Side chain swaps in a minibinder against a Bacillaceae acyl-CoA thioesterase

The target was an acyl-CoA thioesterase from Bacillaceae: MAVSDYIEDLEKWQSEFRHSYPVTVRFSETDAFGHLNNTVSFVYFEQGRINFFKEIGFGEEWFASGGEGIPVTADLHCDYRRQVFFDEQLDVQVKVAEIGNSSMDLHYLITNASGKVCMTGRGRMVQVSRKTGKPIKWSETALEKLNVSRSQ

The starting design was a minibinder of 63 residues: MIDDFLYLATVEVEEGGRIRRFEFVGLKDESVRAALAAAREEYPDLDEIPGITIRIRLRLLRR

Predicted structure:
Amino acid sequence: MAVSDYIEDLEKWQSEFRHSYPVTVRFSETDAFGHLNNTVSFVYFEQGRINFFKEIGFGEEWFASGGEGIPVTADLHCDYRRQVFFDEQLDVQVKVAEIGNSSMDLHYLITNASGKVCMTGRGRMVQVSRKTGKPIKWSETALEKLNVSRSQ
Amino acid sequence: MIDDFLYLATVEVEEGGRIRRFEFVGLKDESVRAALAAAREEYPDLDEIPGITIRIRLRLLRR
């Protein structure tokens, strides 16, 4: 099976995911023939990312009044591998692949109800200051949550 | 504030070993929609994937 530049072995890579979030494809997300619009993949990645952060207790300060940091997408990829249709049940899976000082690389996997790979992706996000736009280091607590998510 | 960042959106369509790229600069969601619109002009059924590999990429432009 062809894999991308961030996936060496698809089966091994797929087995590393520990966090899954169900999504049902909505009518408004499809074209006239019922196929998922390509733009929706990034919405699903975002939904998965936010649910993942909630599950591990990460990023709460971004939404607090007066919080200094905000998350910024530095890059994001989606590779389409299999058509997805209206009303399909999908699992959006997210894992932390790498952790930098003020950034992290997340990997994404979307499978259908039969467990077939539909989409894969990766993205780098950076925490930056609302005021200056410069990177802000992860706190020790934030790093612990990210590291624990990788071992569980 | 996040809406003020500019991104380069790239849609790559690979068919039969040939790669076509469609790129737009703009706000995060706008740049992706524009790049996909350009890709759909050449590939009207882009959302259907028999024999086509699609990559959609966003990259933050430094401010």
């Amino acid at each position: 099976m062809a894999v991308s530049d961030y996936i060496e072995d698809l089966e091994k890579w797929q087995s590393e995911f520990r966090h899954s979030y169900p999504v049902t494809v909505r009518f408004s997300e499809t074209d006239a023939f019922g196929h998922l619009n390509n733009t929706v993949s990034f919405v699903y990645f975002e939904q998965g990312r936010i649910n993942f952060f909630k599950e591990i207790g990460f990023g709460e300060e971004w939404f607090a009044s007066g919080g200094e940091g905000i998350p910024v997408t530095a890059d994001l990829h989606c590779d389409y591998r299999r058509q997805v249709f209206f009303d399909e049940q999908l699992d959006v899976q997210v894992k932390v692949a790498e952790i930098g000082n003020s950034s992290m690389d997340l990997h994404y996997l979307i499978t259908n109800a039969s467990g077939k790979v539909c989409m894969t992706g990766r993205g780098r996000m950076v925490q930056v200051s609302r005021k200056t736009g410069k990177p802000i280091k992860w706190s020790e607590t934030a790093l612990e949550k990210l590291n624990v998510s990788r071992s569980q | 504030m996040i809406d003020d960042f500019l991104y380069l959106a790239t849609v790559e369509v690979e068919e039969g070993g040939r790669i076509r790229r469609f790129e737009f600069v703009g706000l995060k969601d706008e740049s992706v929609r524009a790049a996909l619109a350009a890709a759909r002009e050449e590939y009207p059924d882009l959302d259907e994937i028999p024999g086509i590999t699609i990559r959609i990429r966003l990259r933050l432009l430094r401010r």

All structures and outcomes here were predicted by a model rather than measured, and may not reflect real binding.

The first candidate, M1S/I56Q, seemed in the prediction to bind less strongly than the starting design, which remained the template. The binder's Met1 had no stable contact, but Ile56, on its third strand, lay against the target's Asn38, Phe42 and Tyr80 and made a backbone hydrogen bond with Cys78. The variant could not be placed reliably. A polar amide in that largely aromatic site was the likelier cause, although the two swaps were not separated.

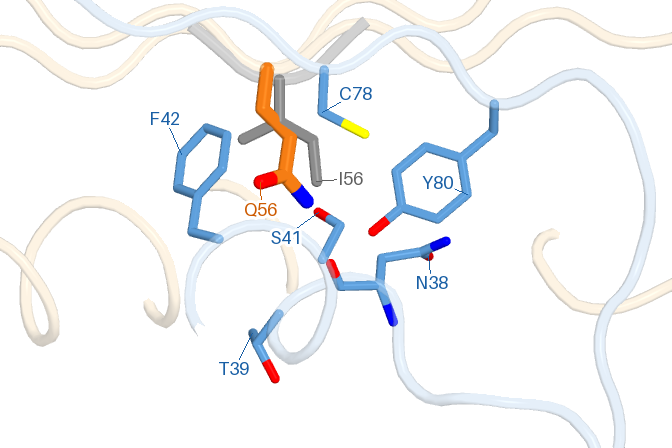
I56Q laid onto the earlier pose, with the old side chain gray, the new one orange and target residues, including Asn38, Phe42 and Tyr80, blue. Throughout, dashed lines are the polar contacts of just the one model drawn; the text goes by what most predictions agree on, which may be fewer bonds.

I54L/I56A, within the binder's third strand, was predicted to favor binding. Leu54 kept the packing and backbone hydrogen bond that isoleucine had made with target Tyr80. Ala56 no longer reached the target's Asn38, but still touched Phe42 and Tyr80 and paired with Cys78. A small nonpolar side chain evidently fitted here, though the contacts did not explain the gain. Both swaps went into the template.

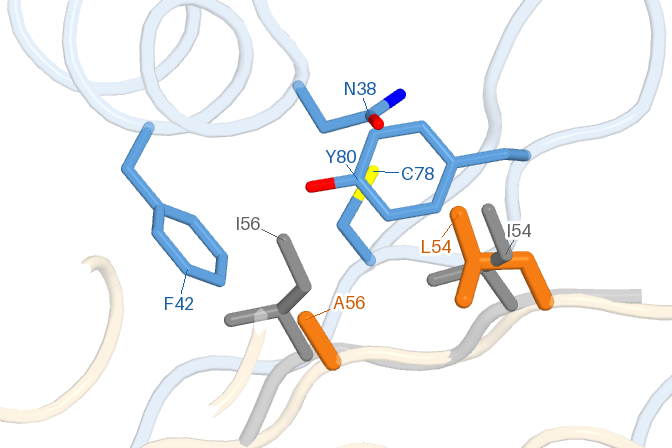
I54L/I56A beside the target's Asn38, Phe42, Cys78 and Tyr80.

With L58V, predicted binding weakened sharply. The binder's Leu58, further along that strand, had rested on the target's Phe42 and Leu76 while pairing with the Leu76 backbone. With valine, the model found no convincing arrangement. Valine suits a strand, but it is shorter and branches closer to the backbone, so it probably could not fill this hydrophobic patch. Leucine stayed.

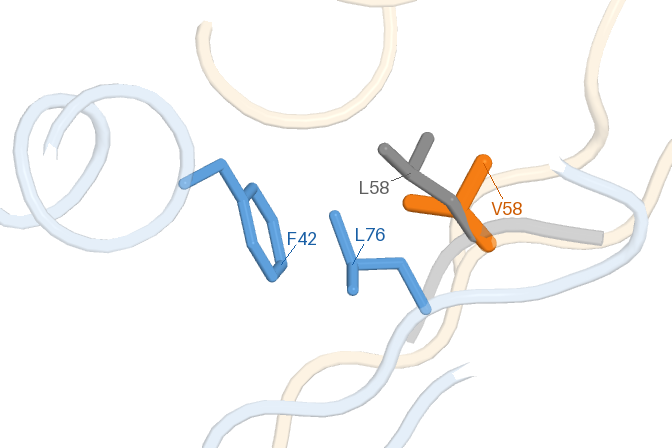
L58V laid onto the earlier pose, with the target's Phe42 and Leu76.

Per the model, D47Q/R57L probably impaired recognition of the target severely. The binder's loop residue Asp47 had hydrogen bonded with the target's His35 and Gln83, despite lying near the like charge of Asp31. Binder Arg57, on the third strand, had only grazed the target's Leu76 and His77. The variant had no dependable placement, leaving neither swap clearly responsible, and the template was unchanged.

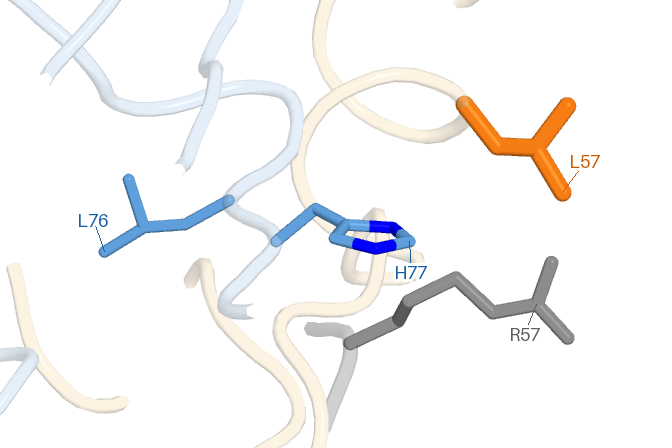
R57L laid onto the earlier pose, near the target's Leu76 and His77.

Against the template, L36V/R57S likely won on predicted binding. On the binder's first helix, Val36 preserved leucine's contacts with the target's Asn38 and Thr39, and binder Val32 now reached Thr39 too. Ser57 settled against target His77, which arginine had only brushed. Smaller side chains may have let the helix and strand sit more snugly, but the credit could not be divided. Both were carried forward.

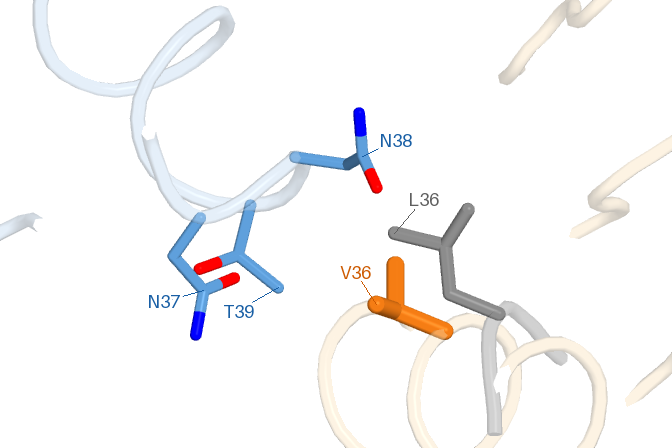
L36V beside the target's Asn37, Asn38 and Thr39.

The A56Q variant appeared, as modelled, to bind far less strongly than the template and was dropped. The binder's Ala56 had sat against the target's Phe42 and Tyr80, whereas glutamine again left the complex poorly defined. This time the swap stood alone, supporting the inference that these aromatic rings accommodate a polar amide badly. Burying such a group is costly unless it finds hydrogen bond partners.

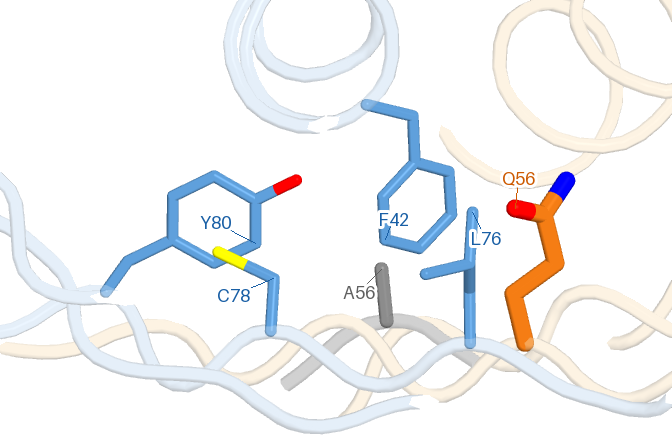
A56Q laid onto the earlier pose, among the target's Phe42, Leu76, Cys78 and Tyr80.

D47Q, in the binder's interface loop, was expected to favor binding and joined the template. Gln47 kept the packing and backbone hydrogen bond with target Gln83 and added a hydrogen bond to target Asn38. Being neutral, it also removed a likely repulsion from target Asp31. Its success alone pointed toward R57L as the trouble in the earlier pair, although the template had changed in between.

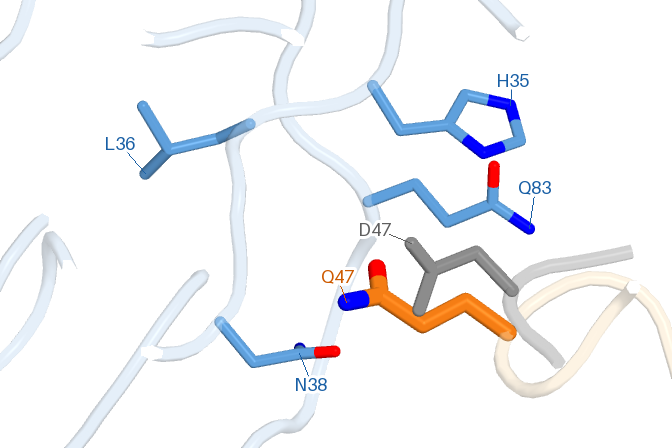
D47Q with the target's His35, Leu36, Asn38 and Gln83.

With E48A, computed binding improved. The binder's Glu48 had touched and hydrogen bonded to target His35, while Ala48 lay against the target's Tyr80 and Arg81 instead. Contacts changed all along the binder loop: Asp45 took over the hydrogen bond to His35, Gln47 leaned on that histidine but lost its backbone bond to target Gln83, and Leu46 met target Asn38. The benefit probably came from this reseating of the whole loop, and the swap was kept.

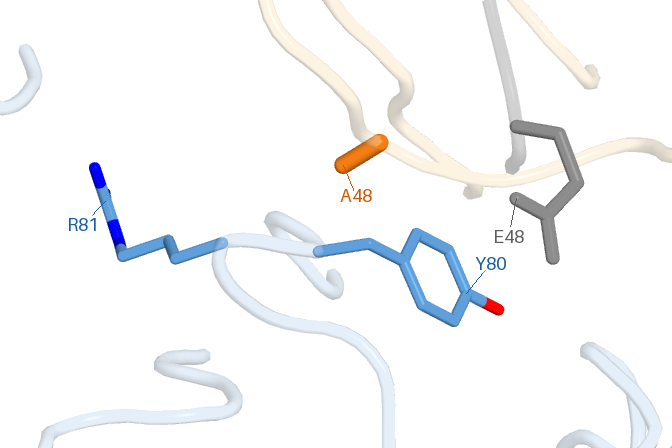
E48A near the target's Tyr80 and Arg81, with the old binder laid onto the new pose.

According to the model, D4N probably left recognition of the target intact. This position lay in a loop near the binder's amino terminus, and neither aspartate nor asparagine made a lasting contact with the target. Removing the charge had no evident interaction to disturb, and the template kept Asp4.

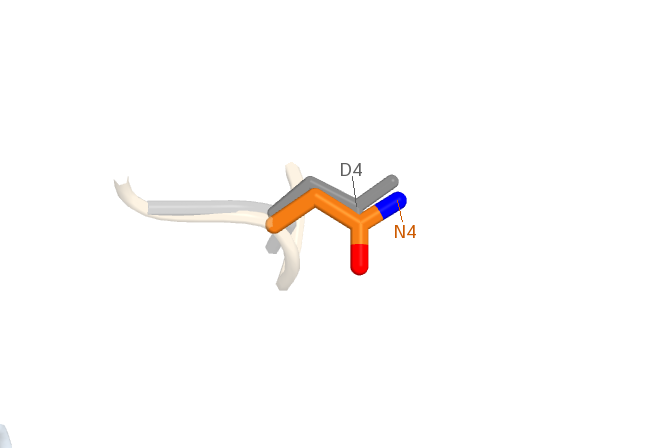
D4N, with no target residue close enough to be drawn.

Set against the template, L54K likely lost heavily on predicted binding. Lys54 still lay on target Tyr80 and paired with its backbone, but the binder loop lost the packing of Leu46 on target Asn38 and of Ala48 on target Tyr80 and Arg81. New hydrogen bonds from binder Lys28 to target Thr73 and from binder Gln47 to the target's Leu36 backbone did not compensate. A charge here may have unsettled the loop, and Leu54 was retained.

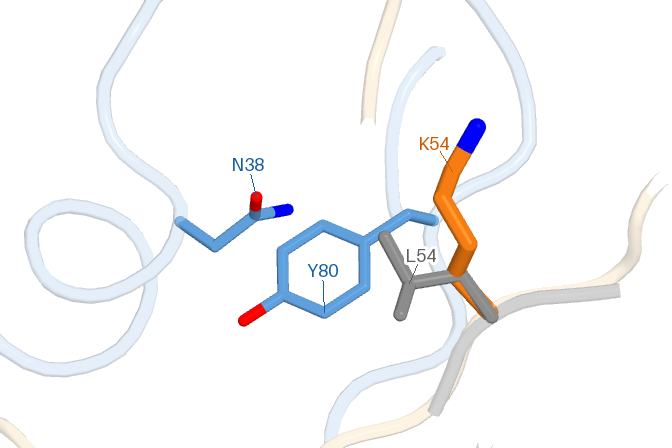
L54K beside the target's Asn38 and Tyr80.

The I2L candidate seemed, by prediction, to bind about as strongly as the template. Ile2, in the binder's amino-terminal loop, had no persistent contact, and leucine only skimmed target Ile70. So glancing a touch presumably buried too little surface to matter, and the swap was not adopted.

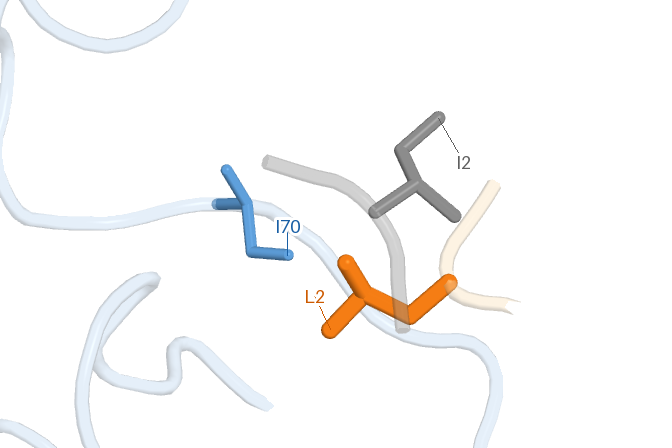
I2L near the target's Ile70.

L46Y, within the binder's interface loop, was predicted to disfavor binding strongly. Leu46 had lain against target Asn38 and made a backbone hydrogen bond to it, and tyrosine also touched and hydrogen bonded to that residue. Binder Gln47 regained its backbone bond to target Gln83, but binder Ala48 came away from the target's Tyr80 and Arg81, as it had with L54K. The larger ring may have pushed the loop out of its seat. The template kept leucine.

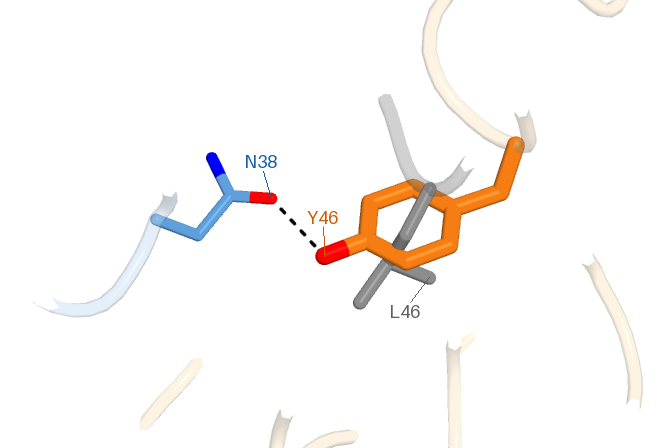
L46Y beside the target's Asn38.

With R33Y, modelled binding held steady. Arg33, on the binder's first helix, had scarcely reached target Thr39, and tyrosine made fuller contact with it. That brought no clear gain, perhaps because the binder's Val32 and Val36 already covered this threonine. Arg33 remained in place.

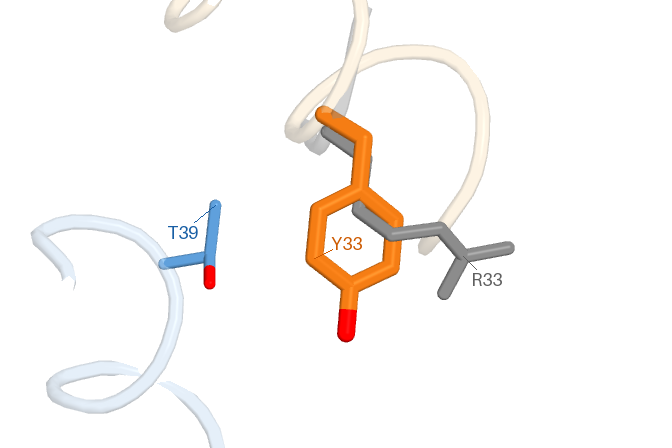
R33Y beside the target's Thr39.

Per the model, L60T probably impaired recognition of the target. On the binder's third strand, Thr60 kept leucine's packing and backbone pairing with target Ala74 and added a hydrogen bond to the backbone of target Thr73. However, binder Tyr7 lost its own bond to the Thr73 backbone. Threonine may have displaced an existing partner while offering less hydrophobic surface, and it was not kept.

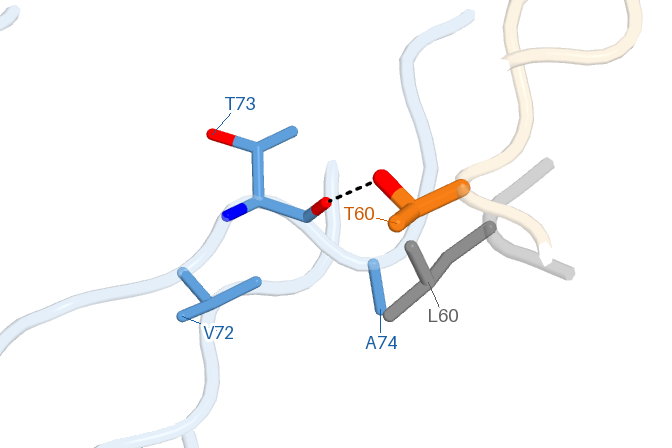
L60T with the target's Val72, Thr73 and Ala74.

Against the template, Y7Q likely lost by a wide margin on computed binding. Tyr7, on the binder's first strand, had rested on target Thr73 and hydrogen bonded to its backbone, whereas glutamine held no stable contact. The binder shifted, its Phe5 leaving target Val72 and its Gln47 leaving target Gln83. New contacts, including binder Ile2 on Val72 and binder Ile52 pairing with target Tyr80, did not make up the loss. The tyrosine appeared to anchor this end of the interface, and it stayed.

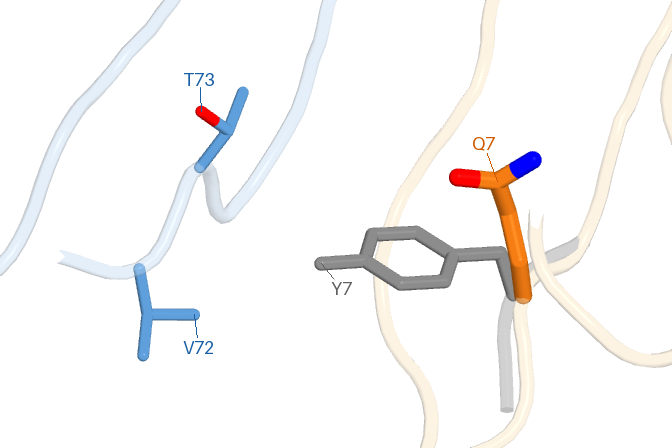
Y7Q near the target's Val72 and Thr73.

The R55Y/S57N variant seemed in the prediction to bind much less strongly than the template. Both original residues, on the binder's third strand, had touched target His77, and Arg55 had formed a salt bridge with target Asp79. The model could not position the variant with confidence. Losing the charge pair was a plausible cause, but a contribution from Asn57 could not be excluded. Neither swap was taken forward.

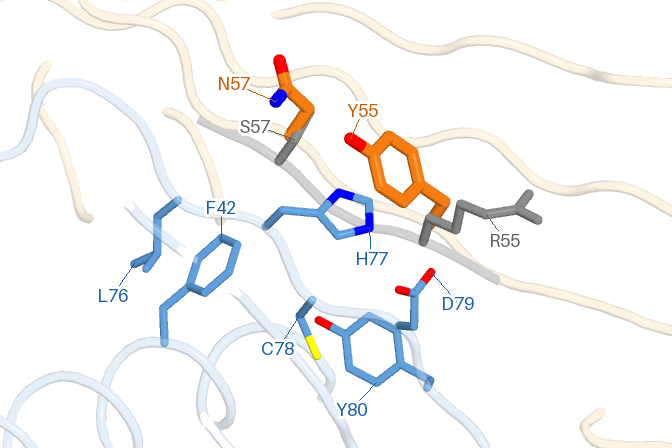
R55Y/S57N laid onto the earlier pose, with target residues including His77, Cys78 and Asp79.

A56I, within the binder's third strand, had a neutral influence on predicted binding. Restoring isoleucine kept the contacts with the target's Phe42, Cys78 and Tyr80 and regained Asn38, which binder Val36 in turn gave up. Binder Arg55 added a salt bridge to target Asp5 and a hydrogen bond to target His77, and binder Lys28 bonded to target Thr73, all without net benefit. The site apparently accepted either nonpolar residue, so the earlier gain from I54L/I56A could not simply be assigned to alanine. The template kept Ala56.

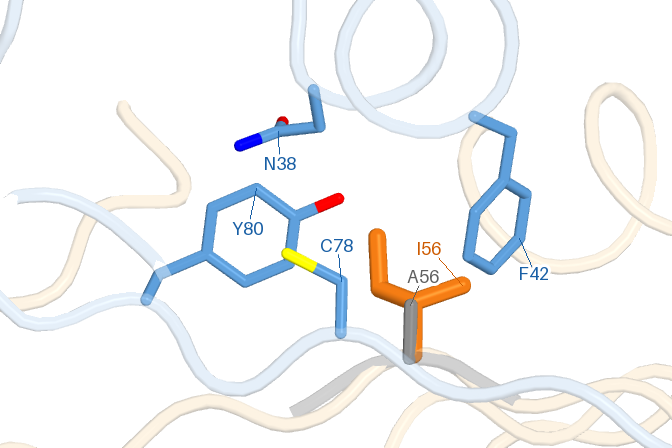
A56I among the target's Asn38, Phe42, Cys78 and Tyr80.

The best design overall carried L36V/D47Q/E48A/I54L/I56A/R57S. It had a confidently modelled interface and was predicted to bind far better than the start.

Its sequence was: MIDDFLYLATVEVEEGGRIRRFEFVGLKDESVRAAVAAAREEYPDLQAIPGITLRASLRLLRR

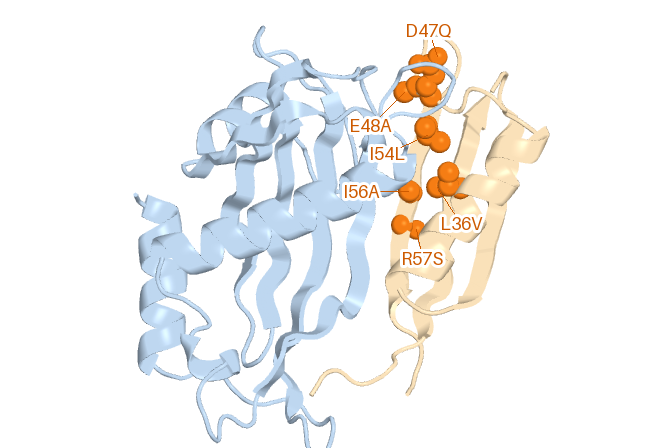
The whole final complex, with the target pale blue, the binder pale orange and the side chains that differ from the start as orange spheres.

What the predictions favored against this target was a binder strand paired along the target's own, with binder positions 54, 56, 58 and 60 bonded backbone to backbone with the target's Tyr80, Cys78, Leu76 and Ala74. These positions did best with nonpolar side chains: leucine at 54, 58 and 60, and alanine or isoleucine at 56. Lysine at 54, glutamine at 56, the shorter valine at 58 and threonine at 60 were all disfavored. Between them, the preferred design had Arg55 facing target Asp79 and a small Ser57 against target His77, though neither position was tested alone.

Around that strand, the predictions favored binder Tyr7 on target Thr73 and compact valines at helix positions 32 and 36 over the target's Asn38, Thr39 and Phe42. In the binder loop, they preferred neutral Gln47 and small Ala48 to the original acids, and leucine to the bulkier tyrosine at 46. Swaps at binder positions 2, 4 and 33 mattered little. An added hydrogen bond was a poor guide by itself, since candidates that gained one still fared worse in the model when binder Tyr7 lost its bond to target Thr73 or binder Ala48 left the target's Tyr80 and Arg81.